# One Face of a Copper Chaperone, Read Change by Change

## The target and the starting design

One methionine stands out on this surface: side chains from three separate strands of the starting design gather on it. It belongs to the copper chaperone PCu(A)C from *Zooshikella ganghwensis*, a member of a family that carries copper in the bacterial periplasm. The binder is a 94-residue minibinder.

Target: MSDVYVRAMPPTAQNTAGYMQIHNHSKQPVSLIKAESPIAKNVELHLSKMSEGVMKMIQQKEIMVPAEGSTHLKPGGLHIMFLGLNEPSKAGSKTTLKLTFSNGEQLTVDASIMKTPNPRGDMKHVQK

Starting design, the first parent sequence: EAYEILEQVYLEIEKELSDRKANLYVEYLEEDEDDEDAFDFFIFIKAPNIDERLREIKRKLEEELGLDVRPRNAEDSDGKKLKALEIKRRSSSQ

The predicted pose of the binder on its target:
């Protein structure tokens, strides 16, 4: 797991999003099927997608990661949705995510709470 | 900075919709490599009967912050229709 972060939000916000890159070093595909965090009442897997001129938020039952590959959860695409925040999503703070995969594996990872990480397109290219 | 703009926009929307108990969701759009837009985000708004309020919010954000604000149609995870505002940084063309 790398680049795990959560978007900082104003103190009154009830929701936020999390992003990461998931690396699968095994020879079989695995899926992320569940995420949990102490900062939110519910955590869901979502896809943001523009379809027919409409921006859609589509809940996913799983996020597949190919064998010996990776899947990128990023703004404008796949992400972790934090619903019903128990505490403010404050920049500079950290939280944890407990991730459950289709192979039974569970991982707890640290996530940094960050302001907008890529506000410009050129910065996005440099980040890769 | 984009976060300070997001914060101002978010708080203004919350203020204008305080009587509607709106739920707000923010998504930054993924930029295309060929797209020259430097900064773009969506605020999805779950609240009833807000079309008139969104027009007022758009006007305020454009006048006070100089932003490009566009109402957009959106759908939530259940496929239900909801409203959104797309917020872009403008280069003072207004």

That methionine is M55 of the target, and the binder's L29, F42, F44 and A74 all rest against it. To one side, binder helix 1 places Y3, E7 and Y10 along target residues A8, M9, P10, A13 and K115. To the other, binder strand 1 runs past the target's N15, S48, G76, M81 and L83. All structures and binding outcomes here are computed, not measured at the bench.

## Strand 1 and the loop after it

What happens if the binder's E31, a loop residue with no steady contact to the target, becomes lysine (E31K)? Predicted binding is essentially unchanged, so the parent sequence stays as it is. K31 finds no steady partner either, which may be why reversing the charge matters so little here. Y25 does lose its touch on the target's M81.

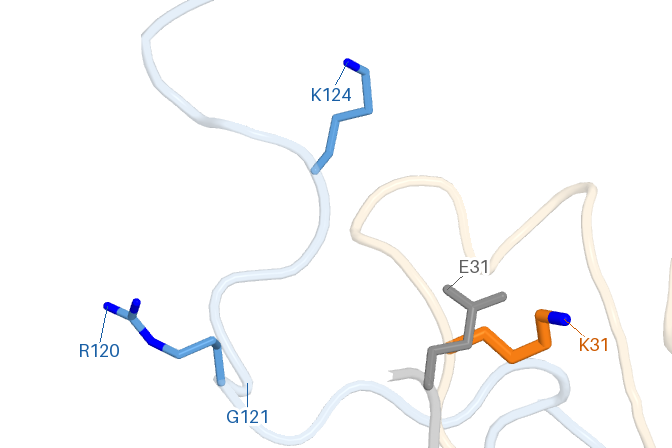
Close-up of E31K with the old side chain in gray, the new one in orange and target residues R120, G121 and K124 in blue. The close-ups each come from a single predicted structure, whose polar contacts are dashed; some don't hold up in repeat predictions, and the text doesn't count them.

Does the binder's Y28 need its hydroxyl? In strand 1, Y28 lies against R7 and T116 of the target and pairs backbone to backbone with G76. The change is Y28F. Predicted binding is improved, and F28 joins the parent sequence. The contact with R7 and the pairing with G76 remain, while T116 is lost. Perhaps the ring does the useful work and the polar hydroxyl adds little.

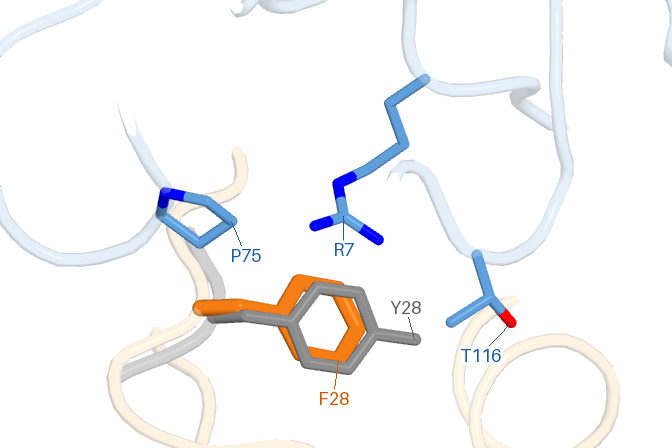
Close-up of Y28F with target residues R7, P75 and T116.

## Helix 1 and the middle of strand 1

Can three positions change together, as Y3K/Y10F/A74E? In the parent sequence, Y3 covers the target's A8, M9 and K115, Y10 sits on M9, P10 and A13, and A74 rests on M55. The variant is predicted to weaken binding severely, and the parent stands. The model finds no trustworthy placement for it, so there are no new contacts to read. Putting charge at 3 and 74, where the old side chains met largely nonpolar surface, is a plausible cause, but the three effects cannot be separated.

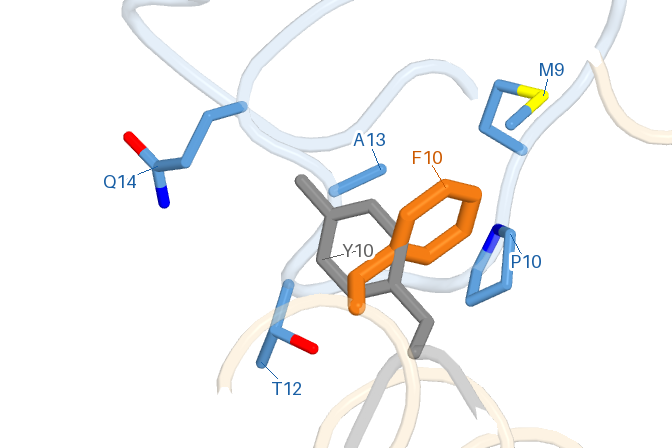
Close-up of Y10F with target residues M9, P10, T12, A13 and Q14.

Is a charge needed at binder position 27? E27 hydrogen-bonds to the target's S48, and its side chain also reaches the backbone of G76. The change is E27Q, which swaps the acid for a neutral amide of similar size. This is expected to reduce affinity, and E27 remains. Q27 keeps S48 and gains a hydrogen bond to H79, but gives up G76. With one contact gained and one lost, the contacts alone do not settle the reason.

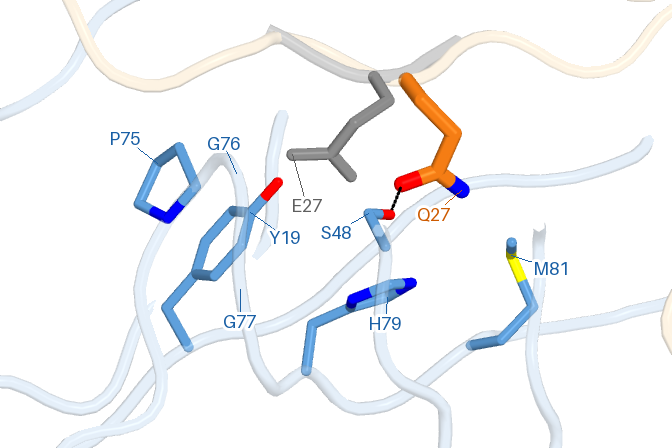
Close-up of E27Q with target residues Y19, S48, P75, G76, G77, H79 and M81.

What if the binder's loop offers a ring instead of an acid? In the present parent sequence E31 forms a salt bridge with the target's R7, while E1 touches nothing steadily. The variant is E1I/E31F. It is predicted to impair binding, and neither change is kept. F31 now lies on T116, and I1 still has no partner. Losing the negative charge that paired with R7 may explain the drop, though E1I came along with it.

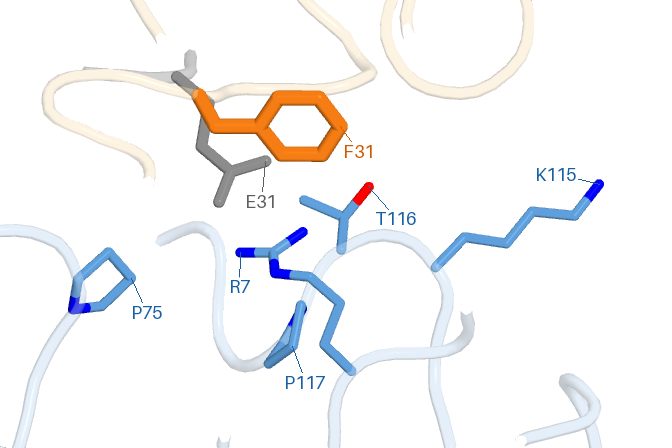
Close-up of E31F with target residues R7, P75, K115, T116 and P117.

## Position 25, facing N15 and L83

Will a flexible methionine do the job of Y25? This strand 1 tyrosine covers N15, M81 and L83 of the target. The variant is Y3R/Y25M, which also alters the helix 1 tyrosine that covers A8, M9 and K115. Predicted binding is reduced, and the parent sequence is unaltered. M25 keeps N15 and picks up M57 but leaves M81 and L83; R3 lies along K115 and T116. A positive arginine beside a positive lysine is one likely cost, but the pair cannot be split.

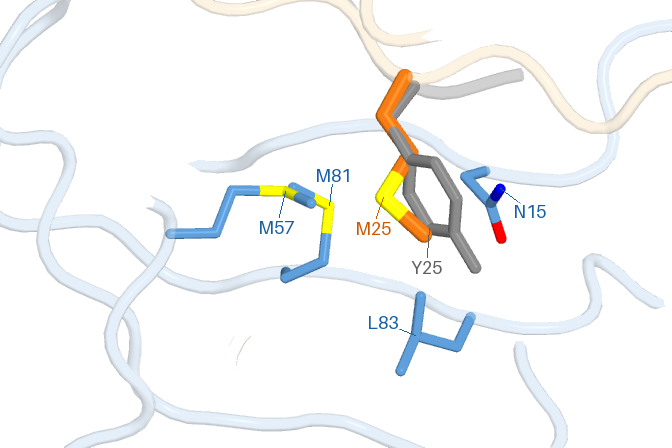
Close-up of Y25M with target residues N15, M57, M81 and L83.

And proline at the same place, with nothing else altered? The change is Y25P, against the same tyrosine contacts. It is predicted to weaken binding, so Y25 stays. P25 touches only N15, and the neighboring L24 loses its backbone hydrogen bond to N15. Proline is probably too small to cover what the tyrosine ring covered.

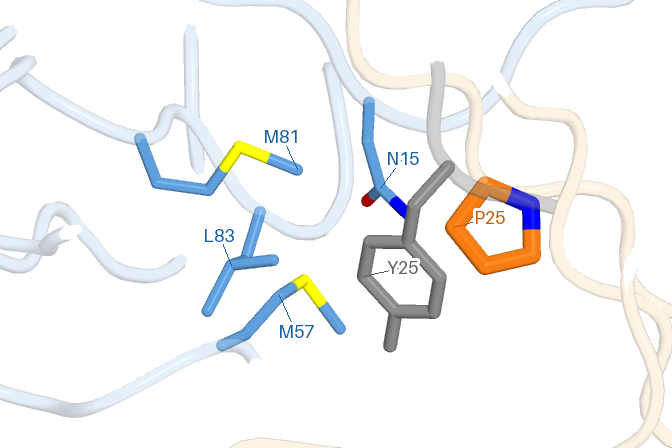
Close-up of Y25P with target residues N15, M57, M81 and L83.

What if position 25 keeps its ring but drops the hydroxyl, while position 27 becomes neutral? The variant is Y25F/E27Q, replacing the tyrosine over N15, M81 and L83 and the glutamate bonded to S48 and G76. It is predicted to improve binding, and both changes enter the parent sequence. F25 holds N15 and L83, and Q27 bonds to S48 and H79. Because E27Q alone did worse against this same parent, the gain seems to depend on F25, either by itself or in partnership with Q27.

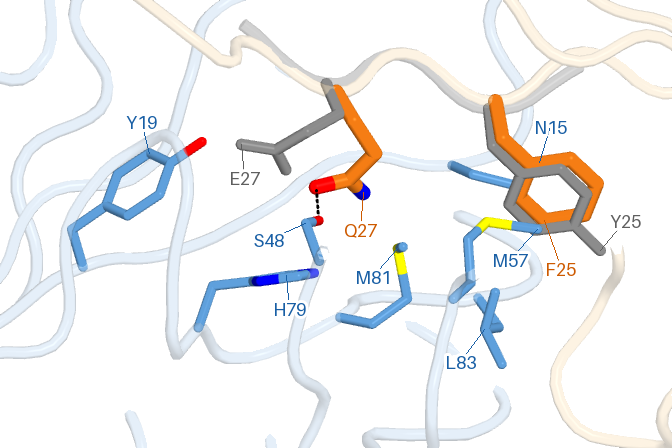
Close-up of Y25F and E27Q with target residues N15, Y19, S48, M57, H79, M81 and L83.

## The start of helix 1 and the acidic loop

Can a residue that touches nothing still matter? A2, at the start of helix 1, has no steady target contact, and the change is A2L. Predicted binding is reduced, and A2 stays. L2 makes no steady contact either, yet three are lost elsewhere: Q27 with H79, L29 with M55, and E31 with R7. The leucine's bulk may disturb the binder's fit indirectly, but the contacts do not show how.

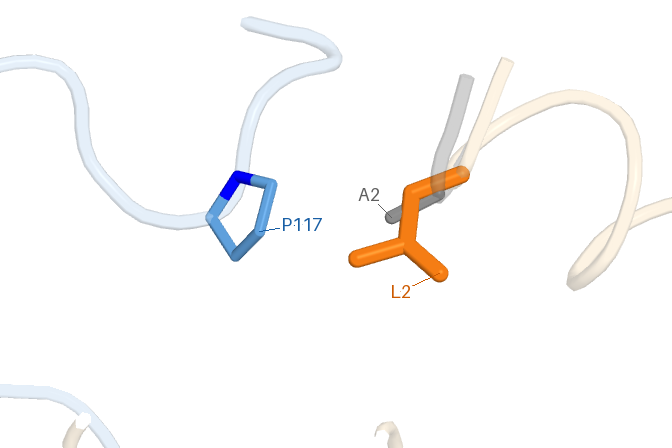
Close-up of A2L with target residue P117.

How much does the acidic stretch after strand 1 contribute? E33 lies against the target's R120, D34 only grazes Q127, and D35 has no steady partner. The variant is E33H/D34T/D35L. It is expected to reduce affinity drastically, and the acids remain. No reliable placement emerges, so the new contacts are unknown. Removing negative charge near the positive R120 is a reasonable suspect, without saying which change weighs most.

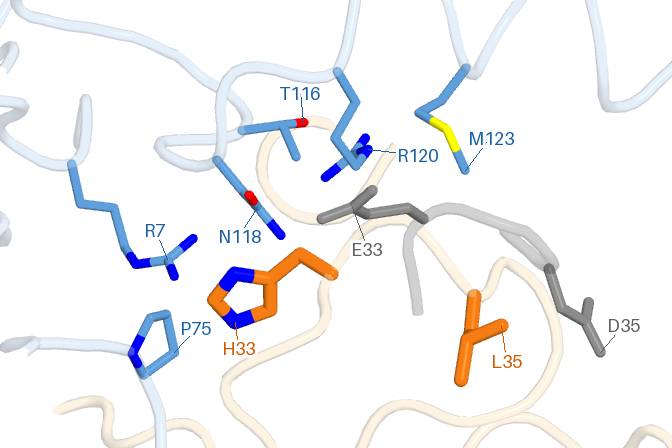
Close-up of E33H and D35L, laid onto the earlier design's pose, with target residues R7, P75, T116, N118, R120 and M123.

Is E30, at the end of strand 1, free to vary? It has no steady target contact, and the change is E30N. It is predicted to impair binding, so E30 is retained. N30 touches nothing steadily, and no other contact is seen to move. The contacts offer no explanation.

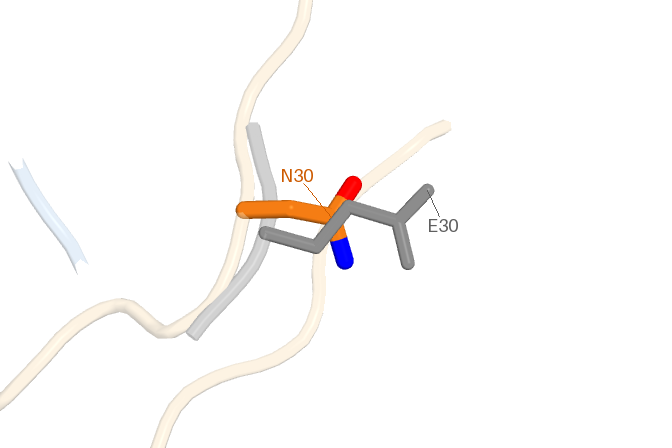
Close-up of E30N, with no target residue close enough to be drawn.

## Helix 1 against M9, P10 and A13

What does an acid do where helix 1 meets the target's M9, P10 and A13? Y10 covers all three, and the change is Y10E. Predicted binding is strongly reduced, and Y10 stays. E10 reaches only P10, while N23 loses its bond to N15 and Q27 its contact with H79. A charged side chain is likely a poor match for this mostly nonpolar patch.

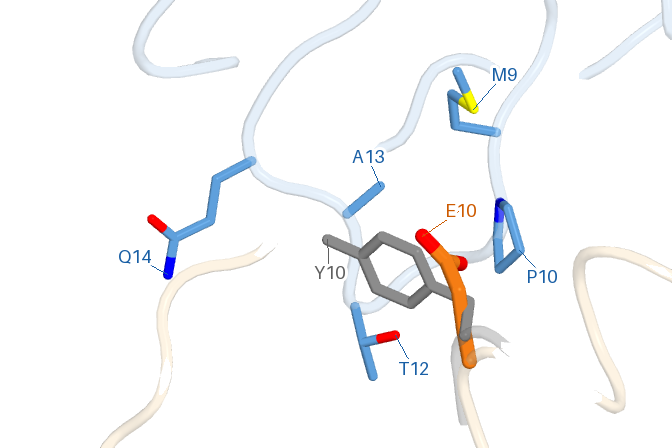
Close-up of Y10E with target residues M9, P10, T12, A13 and Q14.

Can three strand-side positions be exchanged at once? N23 hydrogen-bonds to the target's N15, F44 covers M55 and M57, and S77 pairs with the backbone of M57 while resting on Q59. The variant is N23D/F44Q/S77I. It is predicted to weaken binding severely, and none of it is kept. D23 has no steady contact, Q44 retains only M57, and I77 touches M57 and Q59 without the backbone pairing. Q27 also loses H79. Polar glutamine probably suits the methionines less well than phenylalanine, but the blame may be shared.

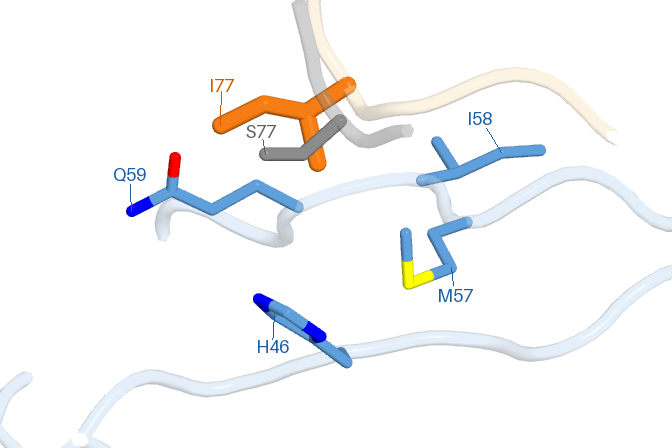
Close-up of S77I with target residues H46, M57, I58 and Q59.

Does Y10 need its hydroxyl? The variant is E4K/Y10F, pairing that test with a charge reversal at E4, which has no steady contact. Predicted binding falls sharply, and the parent sequence holds. F10 keeps P10 and A13 but not M9, and K4 remains without a partner. The whole binder shifts: L6 reaches P10 and F28 reaches M9, while N23 loses N15 and Q27 loses H79. With the pose moved and two changes made, the contacts do not isolate a cause.

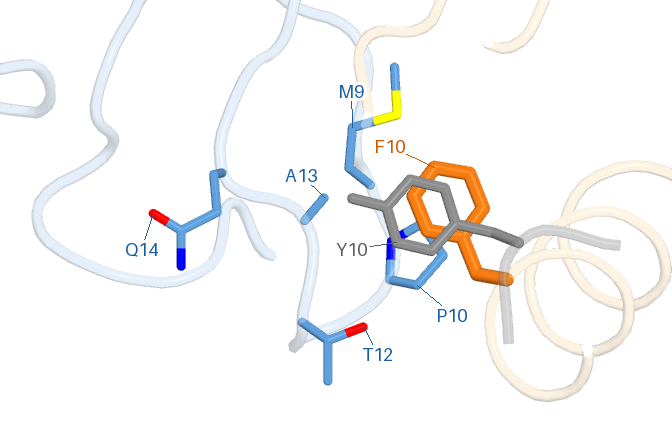
Close-up of Y10F with target residues M9, P10, T12, A13 and Q14.

## Strand 4, strand 2 and the edge at R7

What of residues at the margins? L82 in strand 4 touches the target's M57, while E1 and E86 have no steady contact. The variant is E1S/L82I/E86Q. It is predicted to strengthen binding, and all three changes are carried forward. None of the new residues makes a steady contact, and E75 lets go of V54. The contacts do not explain the gain, and no single change can claim it.

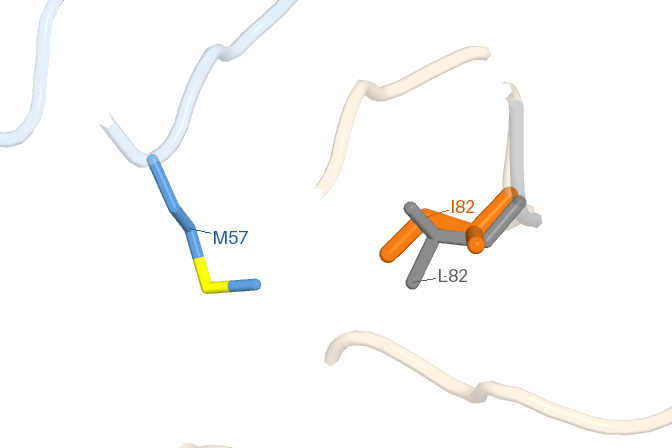
Close-up of L82I with target residue M57.

Does M55 need the ring of F42? The change is F42G, which removes the side chain altogether. Predicted binding is reduced, and F42 remains. G42 hardly reaches M55; F44 gains K56 and R72 gains M55, while Y3 loses M9. The likely reason is that glycine has no side chain with which to cover the methionine.

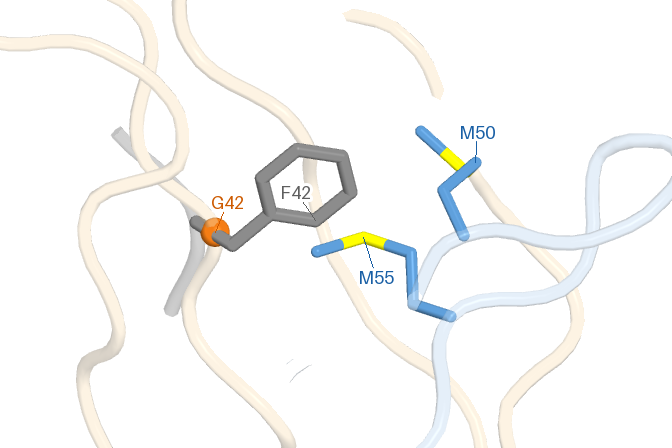
Close-up of F42G with target residues M50 and M55.

Can the edge near R7 be rebuilt? L11 grazes the target's T12, F28 lies on R7 and pairs with the backbone of G76, and E31 holds R7 by a salt bridge while touching T116. The variant is L11Q/F28E/E31P. It is expected to reduce affinity severely, and the parent sequence stands. E28 still touches R7 but loses the G76 pairing; Q11 and P31 have no steady contact. Y3 gains a hydrogen bond to the backbone of M9. Proline cannot supply the charge that E31 offered R7, though three changes share the result.

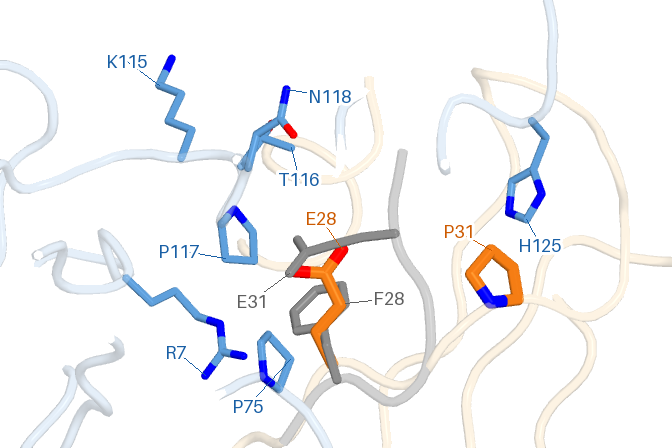
Close-up of F28E and E31P with target residues R7, P75, K115, T116, P117, N118 and H125.

## The design that remains

The best design is the parent sequence carrying E1S, Y25F, E27Q, Y28F, L82I and E86Q. Its predicted binding is far better than that of the starting design.

Final design: SAYEILEQVYLEIEKELSDRKANLFVQFLEEDEDDEDAFDFFIFIKAPNIDERLREIKRKLEEELGLDVRPRNAEDSDGKKIKALQIKRRSSSQ

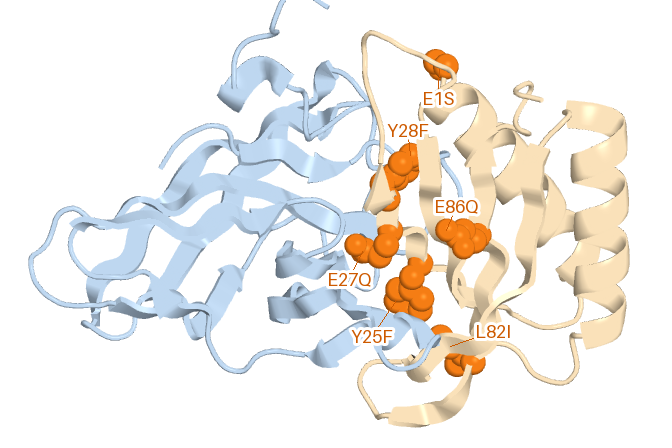
The whole final complex, with the target in pale blue, the binder in pale orange and the side chains that differ from the start as orange spheres.

## What this target wants from a binder

The predictions favor aromatic side chains where the target is nonpolar. Binder position 25 does best with phenylalanine, tested together with Q27; proline did worse, as did methionine alongside Y3R. Position 28 favors phenylalanine over tyrosine, and position 42 needs its ring over M55. F44 probably does similar work, though it was altered only within a group.

Dropping a hydroxyl is no general rule. On helix 1, Y10 is best left alone: glutamate there did badly, and phenylalanine appeared only in groups that failed. Y3 also looks worth keeping, although its lysine and arginine replacements were never tried alone.

Acids suit the edge near the target's R7 and R120. E31 and the stretch from 33 to 35 are best kept, with the caution that E31K was neutral early on and the other losses came from grouped changes. At position 27, glutamine is favored only alongside F25.

Avoid charge on helix 1's nonpolar face, and avoid losing the backbone pairing with G76, M55 and M57. Nor is a residue without contacts automatically free to change: A2L and E30N both lowered predicted binding.